Scientist: The target is a type III effector from Gammaproteobacteria, possibly one domain of it: MNATDATSDTAALTEESLLQLLETRPNEVEFEQVMAIIDAHYDYTPTRFINGVKGDQVINAAGENEGSCRIFAFAQRHELNTARTLACFGRFYRDDVLDQLNGKNHPNIRVFMRHGWAGIQFDGNPLTPRKLH

The starting binder is a nanobody: QVQLVESGGGLVQAGGSLRLSCAASGRISSDYLMGWFRQAPGKERESVAAINLVDDTTHYADSVKGRFTISRDNSKNTVYLQMNSLKPEDTAVYYCAALNLSGPGSPEAYIYWGQGTQVTVSS

The two are predicted to dock like this:
């Protein structure tokens, strides 16, 4: 009975296959896929984080911008560069931001484009690997 | 260090077409976006189109979708903006830009600009 196991459909996307997709076809990555992989593999803890540098930064309280918190922590763990990390935001990056590069929405995405990893500071550890049996 | 030189601007009747070119010198990696911005007199500069160099996917402002096409040549050193069905509202100085997404270390070098090329669409 293998037609419905974890290898058959959307549930077949693994952490490793998501990382491969980010490397080879980043424009096919959807935000919801990234959220699903993070939720399947990690326990999330709301965590304060800073994105950017003094004068050009977003300060995110614990519990704010939790998609960004998850993505930056996931991408940091896997040592994704700026471009691959941005791809994790899916259409929020590809459409909302890239169609309006001088826009003001999605400030965590836009500030990260400018400052990359040098600007990211977490007060704790948002993602703890979940043990699977 | 990246330098960008635009060409192809000019005067055109409404409904006409123009093709802008942007030649890049210096190294552009797959971690860059390249794109076109425009600025009309008395208005803020706005983004028009972008191409993501990792996979050549393209992005467009709503005001130009279906009319403008961004592309690049086989050498990948020249980016084009094909502008069709031009309207008087498209009148602006058009700037090529290269956005550096390679990560930490160069906030002042996040974006490189060309000199601009004038596009004027007469009614």

How does it sit on the target?

Colleague: Nothing here is measured; the structures and all effects on binding are a model's predictions. Numbering is sequential along each chain and follows no antibody scheme.

In the binder's CDR1, Asp31 hydrogen-bonds to target Asn81, rests on Ala83 and forms a salt bridge with Arg84. Framework Ser47 meets target Leu101 and Asn102, and His59 of CDR2 lies against target Leu98. In CDR3, Leu99 touches target Met113, Tyr110 covers target Met113 and Arg114, and the backbone of Gly103 bonds to target Thr82. The binder's own Leu101 sits on target Thr82 and Leu86.

Scientist: What does phenylalanine in place of Ala50, in CDR2, do?

Colleague: That design ranks far lower. Alanine only grazes target Leu101, and with phenylalanine the model cannot place the binder reliably. There may be too little room for a ring.

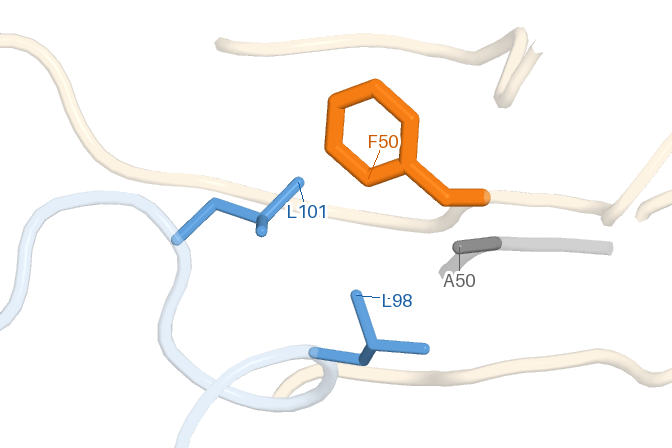
Phenylalanine in place of Ala50 near target Leu98 and Leu101, with the old side chain gray, the new one orange and target residues blue. In every panel, a dashed line is a polar contact in that particular model; the text follows the consensus of the predictions, so the two can differ.

Scientist: And isoleucine in place of Leu33 in CDR1, with serine in place of Asp55 in CDR2?

Colleague: Predicted affinity decreases sharply. Leu33 lightly touches target Leu98 and Met113, and Asp55 just reaches target Asn27. No dependable complex emerges afterward, which such faint contacts do not explain.

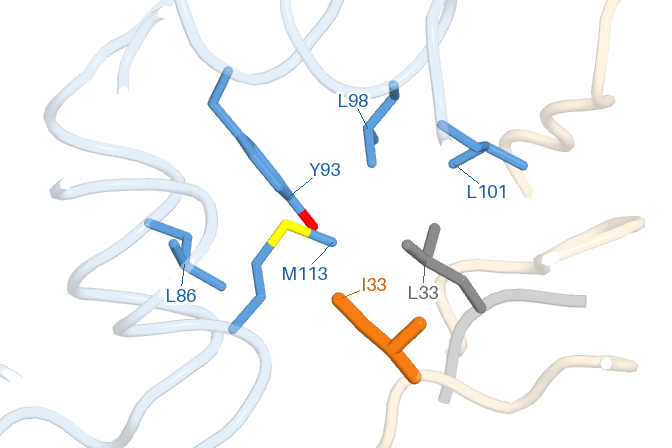
Isoleucine in place of Leu33, with target Tyr93, Leu98, Leu101 and Met113.

Scientist: What about glutamate in place of Asp31 and phenylalanine in place of Tyr110?

Colleague: The pair is inferior by the score. Glutamate, longer but equally charged, keeps the contacts with target Asn81, Ala83 and Arg84. Phenylalanine, lacking the hydroxyl, lies on target Arg114 and His115 instead of Met113 and Arg114. Leaving Met113 may be the cost, though neither replacement is tested alone.

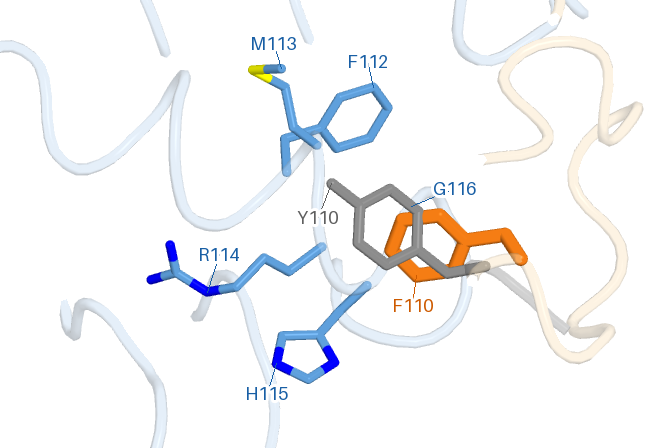
Phenylalanine in place of Tyr110 by target Met113, Arg114 and His115, with the old binder overlaid on the new pose.

Scientist: Suppose CDR2 has tryptophan in place of Val54 and valine in place of His59.

Colleague: It is much less likely to bind, by the model, and its position becomes uncertain. Val54 originally brushes target Pro26, while His59 leans on target Leu98. Tryptophan could crowd the first site, or valine could fall short of the second.

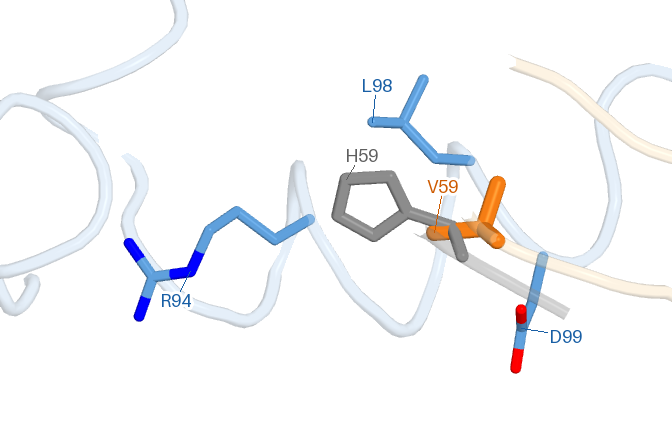
Valine in place of His59, with target Arg94, Leu98 and Asp99.

Scientist: How does CDR3 take isoleucine in place of Leu99 and leucine in place of Pro107?

Colleague: Together they are predicted to be very damaging. Leu99 rests on target Met113, Pro107 has no lasting target contact, and the new design lacks a trustworthy pose. Branching nearer the backbone at 99, or a larger side chain at 107, might disturb the loop.

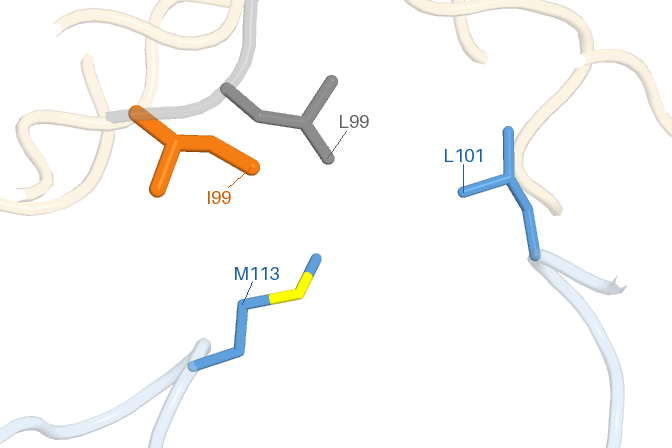
Isoleucine in place of Leu99, with target Leu101 and Met113.

Scientist: What follows from histidine in place of Asp55 and tryptophan in place of Tyr110?

Colleague: This ranks far below the baseline, still the starting design. Asp55 skims target Asn27 and Tyr110 covers target Met113 and Arg114, but the variant has no credible placement. The larger ring may fit poorly, or the lost negative charge may matter.

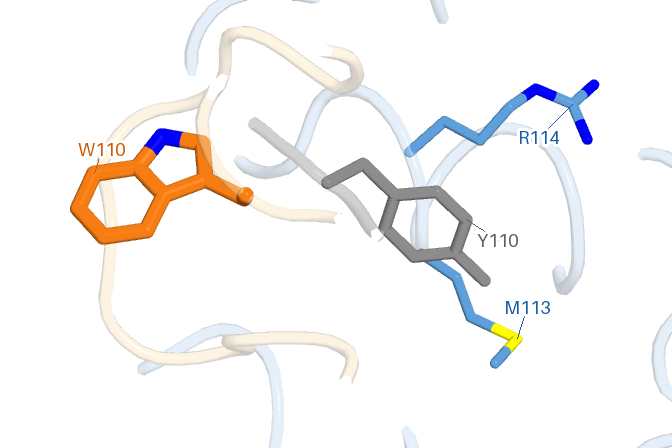
Tryptophan in place of Tyr110 by target Met113 and Arg114, with the variant overlaid on the earlier pose.

Scientist: And alanine in place of Leu33, with serine in place of Asp55?

Colleague: It is far inferior by the score. The old residues lightly touch target Leu98, Met113 and Asn27, and the new complex is too uncertain to read. Both designs with Ser55 also alter Leu33, so either position could be responsible.

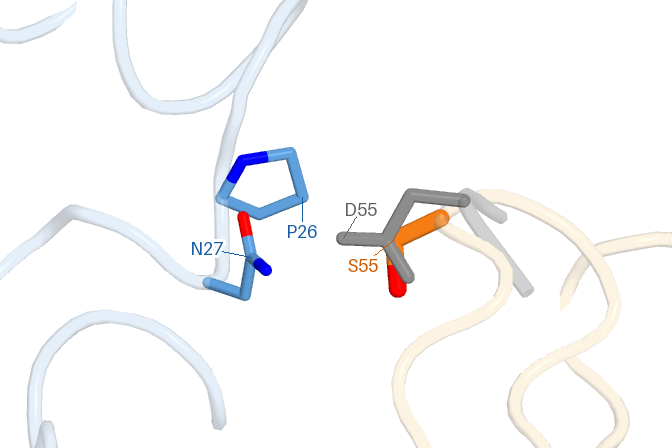
Serine in place of Asp55 by target Pro26 and Asn27, with the variant overlaid on the earlier pose.

Scientist: What about glutamate in place of Pro107 and aspartate in place of Tyr110?

Colleague: Predicted affinity decreases greatly. Position 107 has no stable target partner before or after, while Asp110 loses tyrosine's hold on target Met113 and Arg114. No steady salt bridge to that arginine appears, suggesting that this patch suits a broad ring better than a short acid, although Glu107 may contribute to the loss.

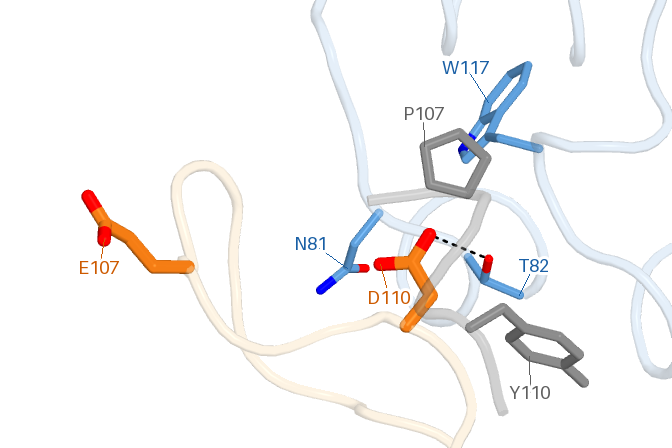
Aspartate in place of Tyr110 and glutamate in place of Pro107, with target Asn81, Thr82 and Trp117 and the old binder overlaid on the new pose.

Scientist: What happens with glycine in place of the binder's Leu101?

Colleague: Predicted affinity increases, and this becomes the baseline. Leucine's packing against target Thr82 and Leu86 goes, as does the bond from Gly103 to Thr82. Instead, the backbone of Gly101 hydrogen-bonds to target Asn81, those of binder Asn100 and Ser102 bond to target Thr82, and Pro104 meets target Gln76. In this version of the loop, glycine's flexibility seems to let backbone bonds more than repay the lost packing.

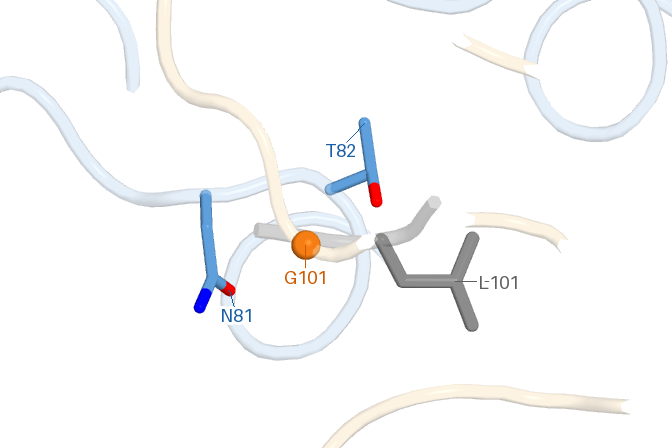
Glycine in place of Leu101 by target Asn81 and Thr82, with the old binder overlaid on the new pose.

Scientist: On that baseline, what do leucines in place of Ser102 and Pro104 do?

Colleague: The design ranks much lower. Ser102 loses its backbone bond to target Thr82, Pro104 gives up target Gln76, Glu79 and Trp117, and neither leucine finds a steady partner. Binder Asn100 also loses its bond to Thr82, and Tyr110 its hydrogen bond and packing with target Met113. Such spreading losses suggest a changed CDR3 shape.

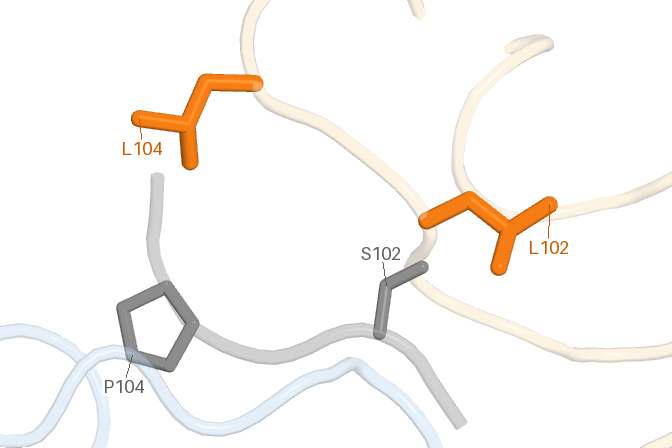
Leucines in place of Ser102 and Pro104, with the old binder overlaid on the new pose and no target residue near enough to draw.

Scientist: And phenylalanines in place of Gly101 and Ile111, both in CDR3?

Colleague: They are predicted to be highly damaging. Phe101 lies on target Thr82, Ala83 and Leu86, but glycine's bond to target Asn81 disappears, along with those from binder Asn100 and Ser102 to Thr82. Position 111 touches target Arg114 either way. The rings apparently fail to compensate for the backbone bonds, though their effects cannot be separated.

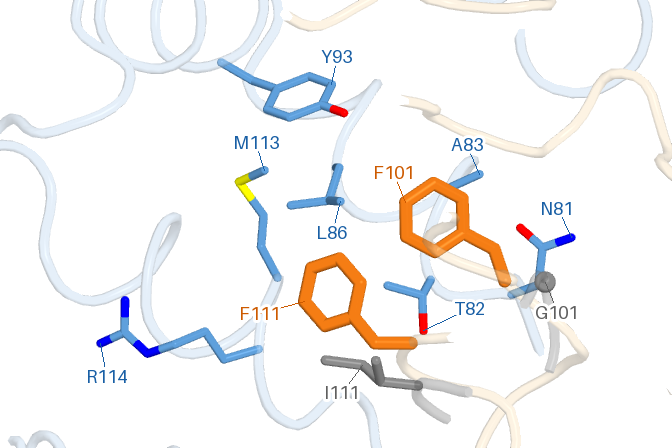
Phenylalanines in place of Gly101 and Ile111, with target Asn81, Thr82, Ala83, Leu86 and Arg114.

Scientist: How about glutamine in place of Asn52 in CDR2, with glycine in place of Ser106 in CDR3?

Colleague: This is superior by the score, and both join Gly101 in the baseline. Asn52 makes no persistent target contact, whereas glutamine, one carbon longer, hydrogen-bonds to target Asn27 and rests on Leu98. Position 106 stays without a steady partner. The added reach is a plausible cause, but Gly106 could help through loop shape.

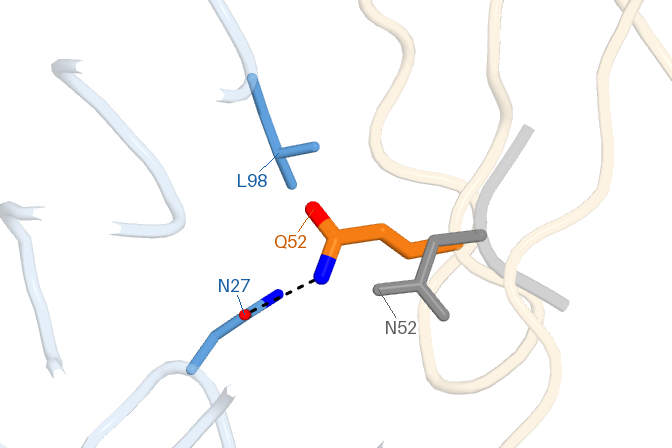
Glutamine in place of Asn52, with target Asn27 and Leu98.

Scientist: What comes of leucine in place of Gly101 and glycine in place of Pro107?

Colleague: The design is more likely to bind, by the model, and becomes the baseline. Gly101 by now only grazes target Asn81 and Thr82. Leucine makes a backbone-to-backbone hydrogen bond with target Ala83 and nestles among Ala83, Leu86 and Met113, a nonpolar patch suited to it. Position 107 still has no stable target contact.

The pose shifts. Binder Leu33 and Phe37 close onto target Leu101, and Ser47 bonds to its backbone. Meanwhile binder His59 leaves that leucine, Leu99 leaves target Met113, and Pro104 leaves target Gln76. Since glycine outranks leucine at 101 in the starting design, context seems to matter: glycines at 106 and 107 may let leucine seat differently.

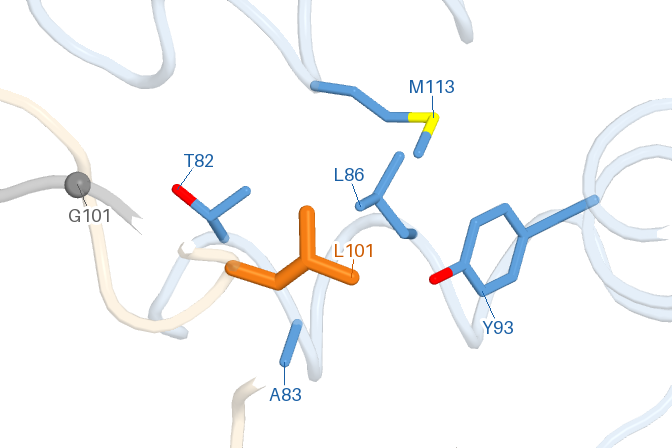
Leucine in place of Gly101 by target Ala83, Leu86 and Met113, with the old binder overlaid on the new pose.

Scientist: And tyrosine in place of Leu33, with threonine in place of Val54?

Colleague: Predicted affinity decreases steeply. Leu33 now rests on target Leu101 and Val54 on target Pro26, and the variant yields no reliable arrangement. Both contacts are nonpolar, so added hydroxyls or tyrosine's bulk may be unwelcome.

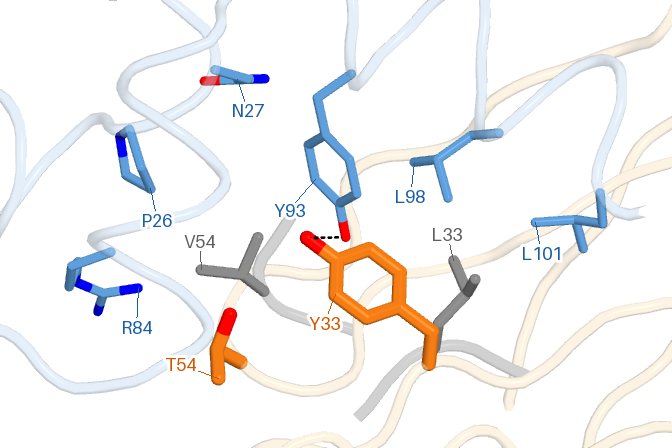
Tyrosine in place of Leu33 and threonine in place of Val54, with target Pro26, Asn27, Leu98 and Leu101.

Scientist: What does proline in place of Gly105 do in CDR3?

Colleague: It is predicted to be tolerated, ranking about level, so the baseline keeps glycine. Gly105 has no steady partner, while proline reaches target Gln76, Glu79 and Trp117. The pose moves, bringing binder Leu101 and Gly103 onto target Thr82, but target Leu101 loses its packing with Leu33 and Phe37 and its bond to Ser47. Gains and losses appear to cancel.

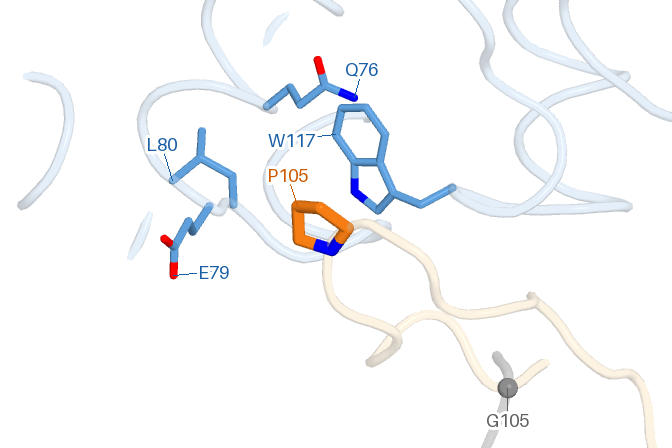
Proline in place of Gly105 by target Gln76, Glu79 and Trp117, with the old binder overlaid on the new pose.

Scientist: And valine in place of Ala109, in the same loop?

Colleague: It ranks lower. Unlike alanine, valine holds contacts with target Met113, Arg114 and His115. Binder Leu101 gains target Thr82 but loses Met113, while His59 leaves target Arg94 and Pro104 leaves target His115. Valine may be competing for surface its neighbours already use.

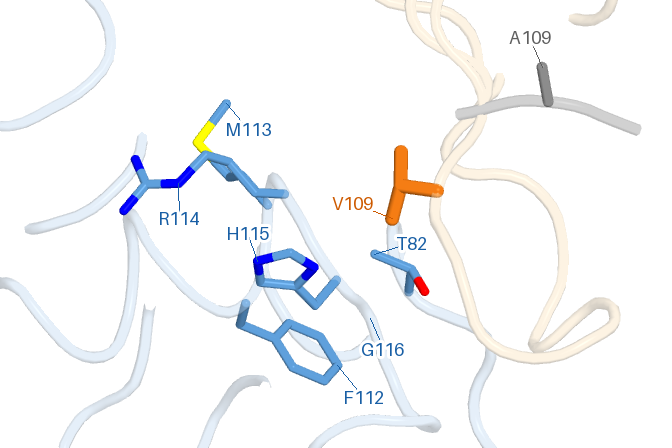
Valine in place of Ala109 by target Met113, Arg114 and His115, with the old binder overlaid on the new pose.

Scientist: Which design is best overall?

Colleague: The one with Gln52, Gly106 and Gly107, and leucine restored at 101. It ranks far higher than the start, with a confidently predicted interface: QVQLVESGGGLVQAGGSLRLSCAASGRISSDYLMGWFRQAPGKERESVAAIQLVDDTTHYADSVKGRFTISRDNSKNTVYLQMNSLKPEDTAVYYCAALNLSGPGGGEAYIYWGQGTQVTVSS

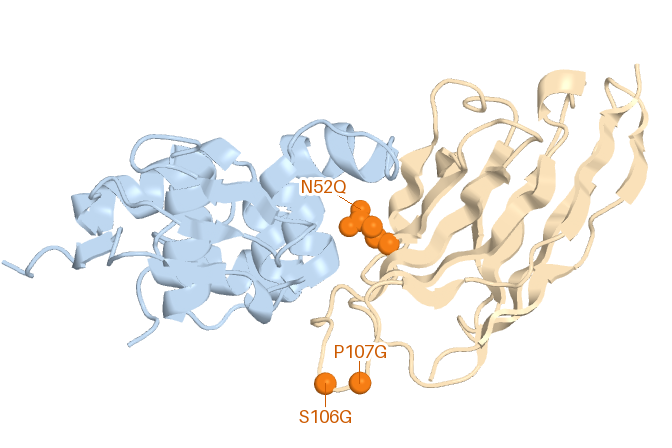
The whole final complex, with the target pale blue, the binder pale orange and side chains that differ from the start as orange spheres.

Scientist: So what does this target want from a binder?

Colleague: The predictions favor nonpolar packing bordered by polar contacts. Binder Leu33, Phe37 and Leu99 surround target Leu101, with Ser47 bonding to its backbone and to target Asn102. The binder's Leu101 covers target Ala83, Leu86 and Met113, favored in a loop with glycines at 106 and 107, and tyrosine at 110 lies across target Met113 and Arg114.

Around these, the predictions favor an acid at 31 facing target Arg84 and glutamine at 52 reaching target Asn27, where binder Asp55 and Thr57 also bond. Val54 gives target Pro26 a small nonpolar partner, and His59 spans target Arg94, Leu98 and Asp99.

They disfavor phenylalanine at 50 and valine at 109. With less certainty, because the replacements come in pairs, they also disfavor large rings at 33, 54 and 101, leucines at 102 and 104, and replacing Leu33, Asp55, His59, Leu99 or Tyr110. A new contact need not raise predicted affinity when it displaces existing ones.